# Fitting a minibinder to a Thermodesulfovibrio nucleotidyltransferase domain protein

The surface this binder covers consists mainly of a helix, a neighbouring strand and the loops around them. It belongs to the target, a nucleotidyltransferase domain protein from Thermodesulfovibrio, and the binder is a helical miniprotein of 79 residues.

Target sequence: MKGCKIDIQSVKNYLLEKNEKKLAIKTKERDEILSMIRRLSKLWEKYGVERVYLYGSMVEFSFNKYSDIDIAVEPDLDFENLLKLYSEINRYSKREVDIRLLSELPFREKIRKEGILVYERKHSCIFSGMPTMLILIEKNLKLLLKKH

Starting binder sequence: MRRDRRARLYRRVFRIVRRFAKRNSKPTLKRAFFRFVSDTADSEREEDKLKRAADRFLEADDPDDAEEFIDRAMDELRR

Backbone model:
Amino acid sequence: MKGCKIDIQSVKNYLLEKNEKKLAIKTKERDEILSMIRRLSKLWEKYGVERVYLYGSMVEFSFNKYSDIDIAVEPDLDFENLLKLYSEINRYSKREVDIRLLSELPFREKIRKEGILVYERKHSCIFSGMPTMLILIEKNLKLLLKKH
Amino acid sequence: MRRDRRARLYRRVFRIVRRFAKRNSKPTLKRAFFRFVSDTADSEREEDKLKRAADRFLEADDPDDAEEFIDRAMDELRR
């Protein structure tokens, strides 16, 4: 069509560049959220939290300026400690943070597979020397040989 | 501004209370919520309002009535 000289490749390049800029902005914002959650390590330790998963719109890049930060925590916290944790996190976050116990969510296995594990408490067991797992394996082998 | 953030904080706290209502007794929920309010309220007036809201919420037999009361109490905190 000579009368309509739209350069299709130029339109495709423009749309691709626009989408790349939008994704870069969202990626930067999510990385800032991940960093904030990771910096709260002393808070997680204070309340006995061992794992924090990010899930929902922040993982899928479907969030907007009004979206909550959805996190699930392990292990279960009692009611009082969950309230205190909720209050302390929401003092420092620009966005509202919704905290759930992972065990209460019907889609918890999807969160384990597809969520972002943003915090995990390090165990005191050090694997560089004689790992606790090797000690347990040796003990169990001795028990099995005894039973024959 | 600050009042608006505090109202949102307590609205979410009531949502947590509701999730735990099936697994905890009313005295247990009341005790924990009252301690939380005592630790976080900005004034004696706010503390009294929130404690009264919790009492009425926990005494309500109908969950819909309890939720409506929470909405009303949160509106009062915004002012």

However plausible they look, all structures and binding effects here are computed, not measured. Each step makes one mutation in the binder and compares the result with the running best. Residues belong to the binder unless identified as the target's.

## Step 1: Lys49Ile

Does Lys49Ile cost us anything in binding? No, it gains predicted binding and becomes the running best.

The starting design cannot be placed reliably on the target, so there are no earlier contacts to compare. Ile49, in helix 3, makes no consistent contact with the target. The benefit may be indirect, perhaps through the binder's own fold.

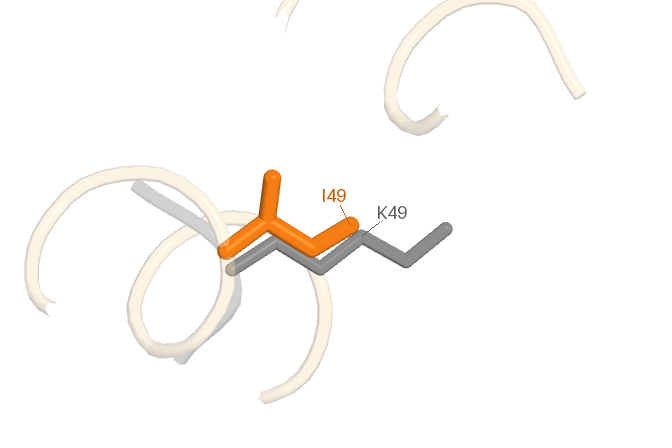
Lys49Ile, with the old side chain gray and the new one orange; target residues, blue in close-ups, are too distant to appear here. Each close-up shows one of several predicted models, with close polar atoms joined by dashes; the discussion ignores those that don't recur across predictions.

## Step 2: Phe36Trp

With Phe36Trp, would you expect a stronger or weaker binder? Neither; predicted binding is comparable, and Phe36 stays.

In helix 2, Phe36 rests against target Leu83 and Ser87. Tryptophan lies against target Leu83 and Lys84 and hydrogen-bonds to that serine. Elsewhere, Arg12 gains packing with target Glu96 while Val13 loses it with target Tyr86. The site seems to accept a larger aromatic ring without rewarding it.

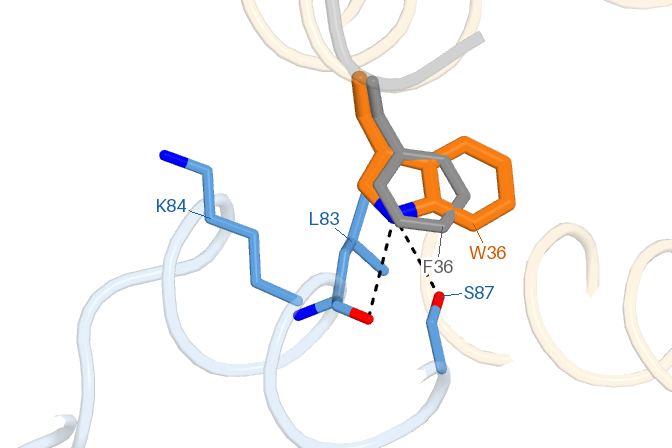
Phe36Trp beside target Leu83, Lys84 and Ser87.

## Step 3: Leu9Phe

Is Leu9Phe worth making? Probably, yes. A large gain in binding is predicted, and the mutation is carried forward.

Leu9, in helix 1, touches only target Tyr86. Phenylalanine keeps that contact and extends to target Ser87 and Asn90, while Ala32 picks up target Glu80. The broad, flat ring probably covers this stretch of the target helix more fully than leucine can.

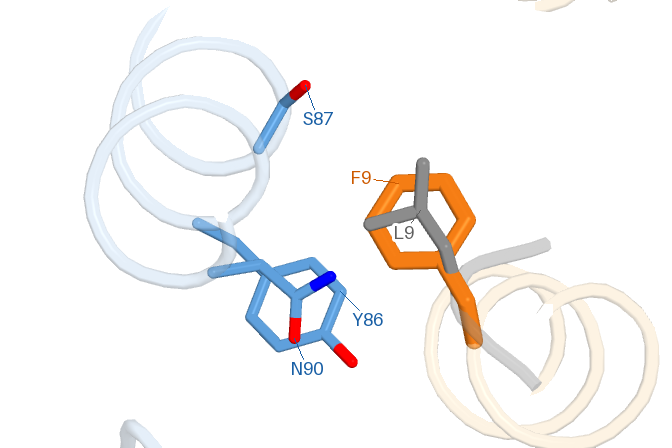
Leu9Phe with target Tyr86, Ser87 and Asn90.

## Step 4: Phe20Ile

Does Phe20Ile favour or disfavour binding? It strongly disfavours predicted binding, so Phe20 remains.

From helix 1, Phe20 nestles among target Asp78, Phe79, Leu82 and Leu101. Isoleucine retains only target Phe79. Although still hydrophobic, it appears too short to fill this largely nonpolar site.

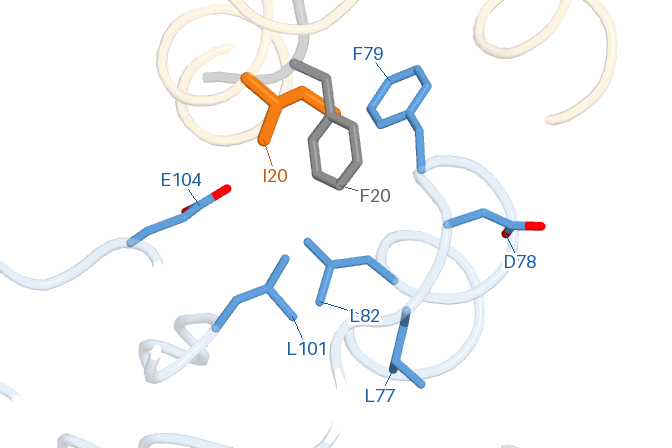
Phe20Ile amid target residues including Asp78, Phe79, Leu82 and Leu101.

## Step 5: Ala32Phe

Is there a binding cost to Ala32Phe? Yes, predicted binding falls, and we keep alanine.

Ala32, in helix 2, already meets target Phe79 and Glu80. Phenylalanine reaches no new partner, and Val13 loses contact with target Leu83. The extra bulk may crowd a spot where the two proteins sit close together.

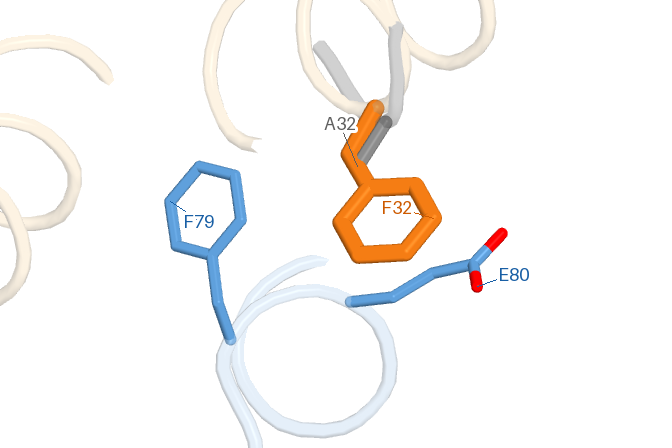
Ala32Phe next to target Phe79 and Glu80.

## Step 6: Arg23Glu

Would Arg23Glu give a stronger or weaker binder? Weaker, by prediction, so the running best is unchanged.

Arg23, in helix 1, only grazes target Glu104. Glutamate finds no lasting partner, and Phe9 loses its contact with target Asn90. A positive charge plausibly suits this acidic neighbourhood better than a negative one, even without a salt bridge.

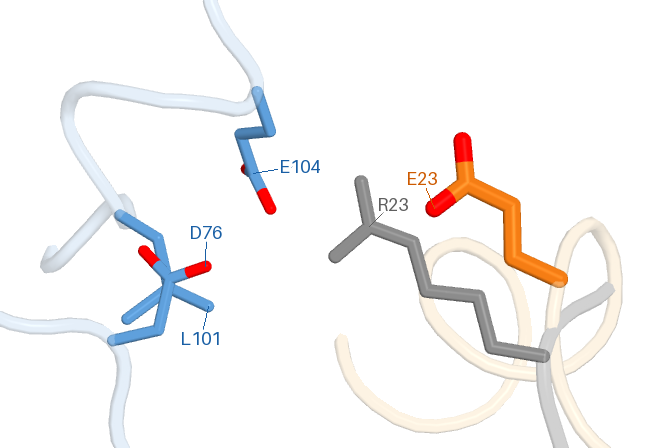
Arg23Glu with target Asp76, Leu101 and Glu104.

## Step 7: Arg78Ile

What about Arg78Ile: is it worth it? Not for binding; no real change is expected, and it is left out.

Neither side chain at this helix 4 position engages the target consistently. Phe9 loses target Asn90 and Ala32 loses target Glu80, which suggests that those particular contacts are not decisive by themselves.

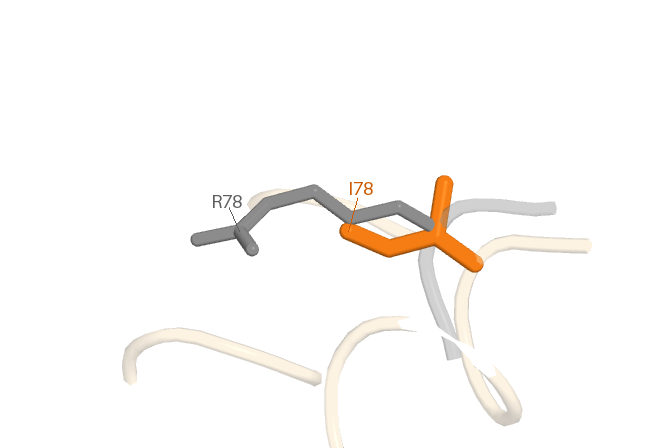
Arg78Ile, with no target residue near enough to draw.

## Step 8: Leu29Phe

Does Leu29Phe help or hinder binding? It hinders modelled binding and is dropped.

Both side chains reach from helix 2 to target Phe79. Phe33 now meets that ring too, and Arg12 gains packing with target Glu96, while Val13 loses target Leu83. These contacts do not clearly explain the loss, though the bulkier residue may shift how the helices sit.

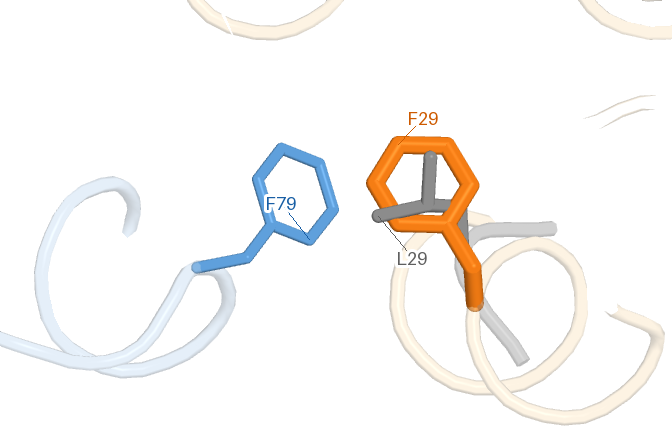
Leu29Phe beside target Phe79.

## Step 9: Arg35His

Do we give up any binding with Arg35His? Yes, a loss is predicted, so Arg35 stays.

Arg35, in helix 2, forms a salt bridge with target Glu80. Histidine, shorter and mostly uncharged, offers a hydrogen bond instead. Phe9 and Ala32 lose the same contacts that went without penalty in step 7, so the missing charge pair is the likelier cause.

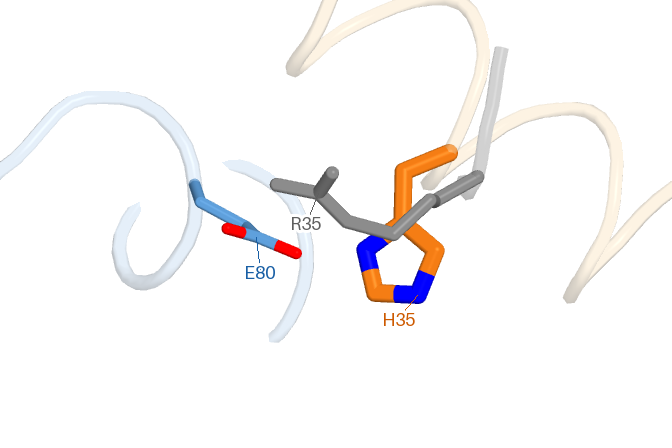
Arg35His with target Glu80.

## Step 10: Arg23Trp

If Arg23Trp were made, would you call the result stronger or weaker? Much weaker in predicted binding, and we keep arginine.

Tryptophan gives up the glancing contact with target Glu104 and establishes nothing in return, while Phe9 again loses target Asn90. Both replacements at this position remove a positive charge, which may matter, but the contacts do not explain why this penalty is so large.

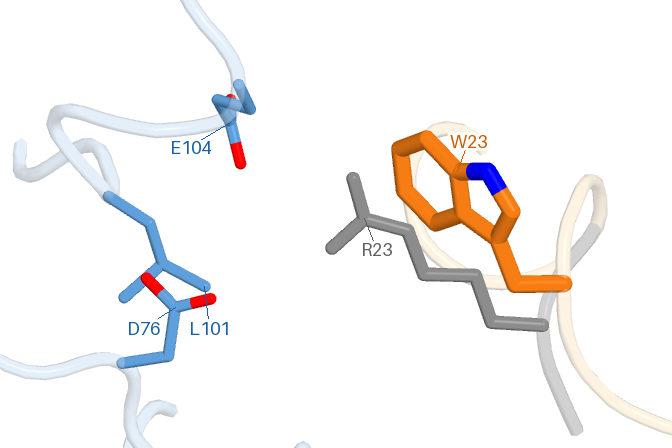
Arg23Trp with target Asp76, Leu101 and Glu104.

## Step 11: Phe36Ile

Would Phe36Ile pay off? Probably not; binding is predicted to fall sharply, and the mutation is discarded.

Isoleucine keeps target Leu83 but exchanges target Ser87 for Lys84. Arg31 gains a salt bridge with target Glu80, while Arg35 comes near the like charge of target Lys84. A short, branched side chain seems a poor substitute for the ring, even with a new salt bridge nearby.

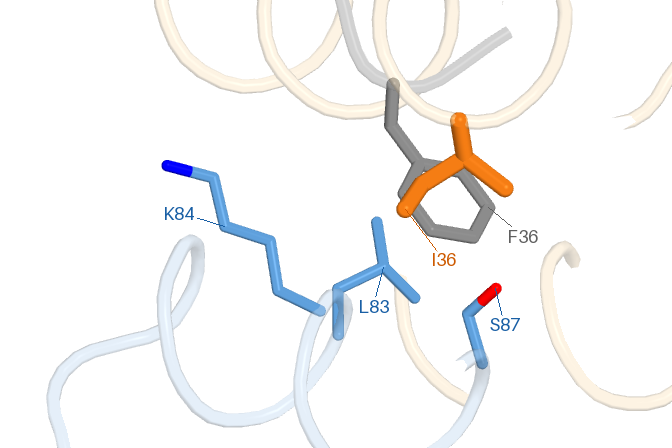
Phe36Ile beside target Leu83, Lys84 and Ser87.

## Step 12: Phe9Val

Is Phe9Val favourable or unfavourable for binding? It is predicted to be very unfavourable, so Phe9 is retained.

Phe9 spans target Tyr86, Ser87 and Asn90. With valine, the binder no longer has a dependable modelled position on the target. Valine, leucine and phenylalanine together suggest that this anchor needs size and reach as well as hydrophobicity.

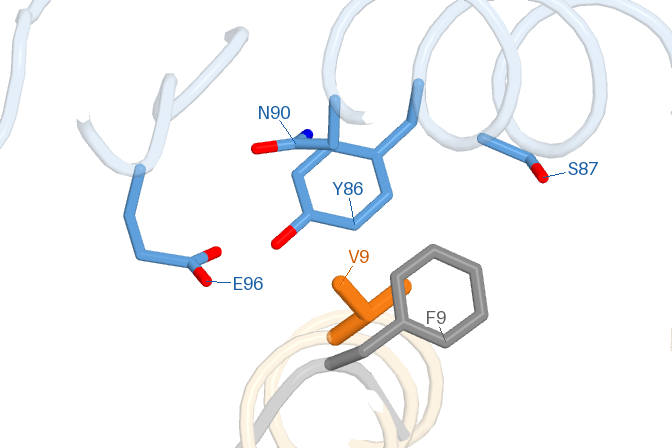
Phe9Val with target Tyr86, Ser87, Asn90 and Glu96.

## Step 13: Phe36Met

Does Phe36Met cost us any binding? Yes, computed binding drops, and the running best stands.

Methionine holds on to target Leu83 but loses target Ser87, and Arg35 again approaches the positively charged target Lys84. A flexible chain probably cannot reproduce the flat packing face of phenylalanine.

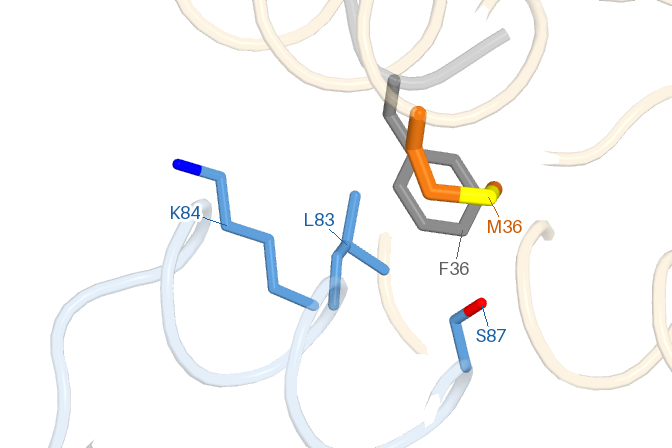
Phe36Met alongside target Leu83, Lys84 and Ser87.

## Step 14: Leu29Ile

Should Leu29Ile make the binder stronger or weaker? Stronger, according to the prediction, and it joins the running best.

Isoleucine touches target Phe79 just as leucine does, and Phe33 gains contact with the same ring. That extra contact also appears with Leu29Phe, so it cannot be the whole explanation. Isoleucine's different branching may improve the fit without adding bulk.

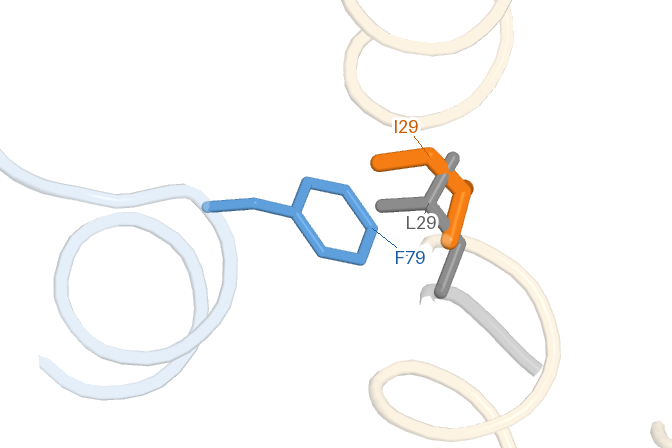
Leu29Ile next to target Phe79.

## Step 15: Phe36Tyr

Is Phe36Tyr worthwhile? Probably not; binding is expected to fall, and phenylalanine stays.

Tyrosine still lies against target Leu83, but a hydrogen bond replaces the packing with target Ser87. Tryptophan bonds to that serine without penalty, so the trouble may be specific to tyrosine's hydroxyl, which could fit awkwardly or be costly to take out of water.

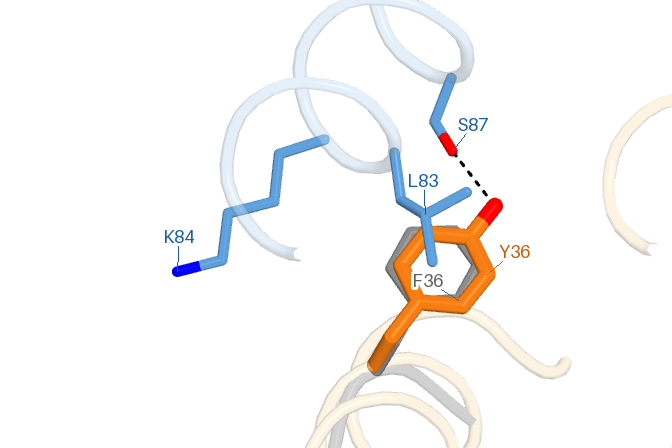
Phe36Tyr with target Leu83, Lys84 and Ser87.

## Step 16: Arg8His

Does Arg8His favour or disfavour binding? It is predicted to do neither, and Arg8 remains.

In helix 1, arginine's salt bridge to target Glu96 gives way to a hydrogen bond from histidine. The same exchange is penalised at position 35. Here it may matter less because Arg12 is also within reach of that glutamate.

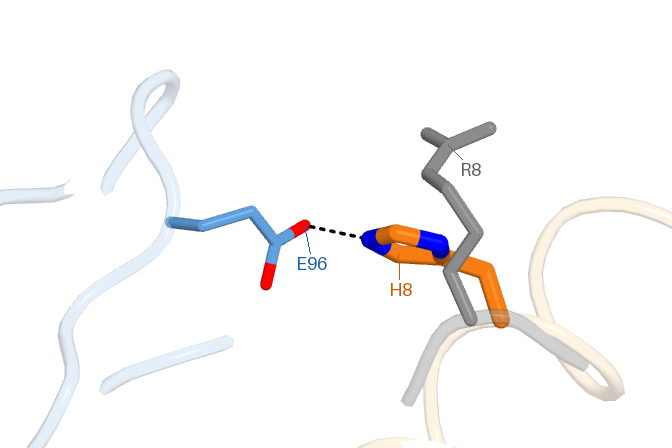
Arg8His beside target Glu96.

## Step 17: Val13Ala

Does Val13Ala sacrifice any binding? No, predicted binding improves, and this becomes the running best.

Val13, in helix 1, sits against target Leu83 and Tyr86, which alanine merely brushes. However, Arg5 gains a hydrogen bond to the backbone of target Lys94, Arg8 gains packing with target Glu96, and the Phe9 backbone hydrogen-bonds to target Tyr86. Arg19 loses its hydrogen bond to the backbone of target Ile99. The smaller side chain may let the start of helix 1 settle closer to the target.

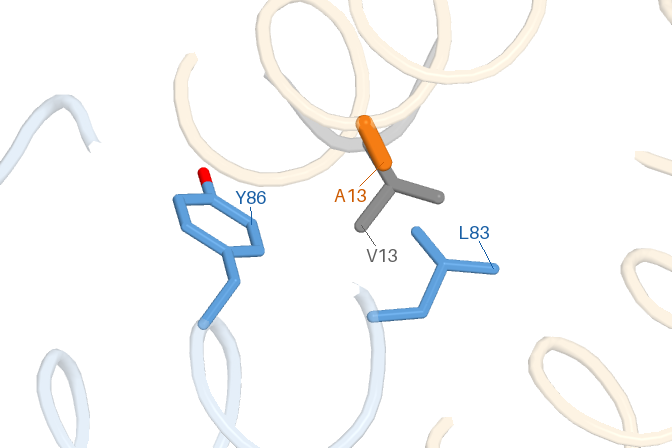
Val13Ala with target Leu83 and Tyr86.

## Leu9Phe + Val13Ala + Leu29Ile + Lys49Ile

The overall best design carries these four mutations. It is predicted to bind far better than the starting design, and its interface is modelled with confidence.

Final binder sequence: MRRDRRARFYRRAFRIVRRFAKRNSKPTIKRAFFRFVSDTADSEREEDILKRAADRFLEADDPDDAEEFIDRAMDELRR

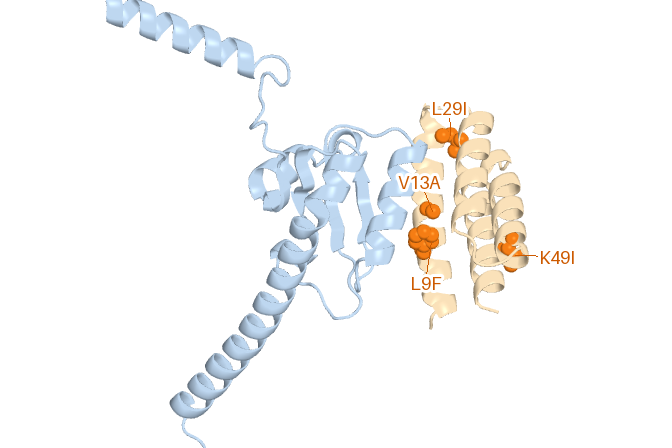
The whole final complex, with the target pale blue, the binder pale orange and the side chains that differ from the start as orange spheres.

## What this target wants from a binder

The predictions favour three aromatic anchors on helices 1 and 2. Phe9 covers target Tyr86, Ser87 and Asn90; Phe20 sits among target Asp78, Phe79, Leu82 and Leu101; and Phe36 meets target Leu83 and Ser87. Position 36 also tolerates tryptophan.

Between the anchors, the predictions prefer alanine at positions 13 and 32 and isoleucine at 29. Ile16, Val17 and Phe33 complete the nonpolar cluster around target Phe79.

Around that core, positive charge appears to suit the target's acidic residues. Arginine is favoured at position 35, pairing with target Glu80, and at 23, while position 8 accepts histidine too. Arg12 bridges to target Asp68 and Glu96, and Arg19 to target Glu104, though neither is tested by mutation.

To preserve predicted binding, avoid non-aromatic side chains at the anchors, tyrosine at 36, bulky rings at 29 or 32, and giving up the arginines at 23 and 35.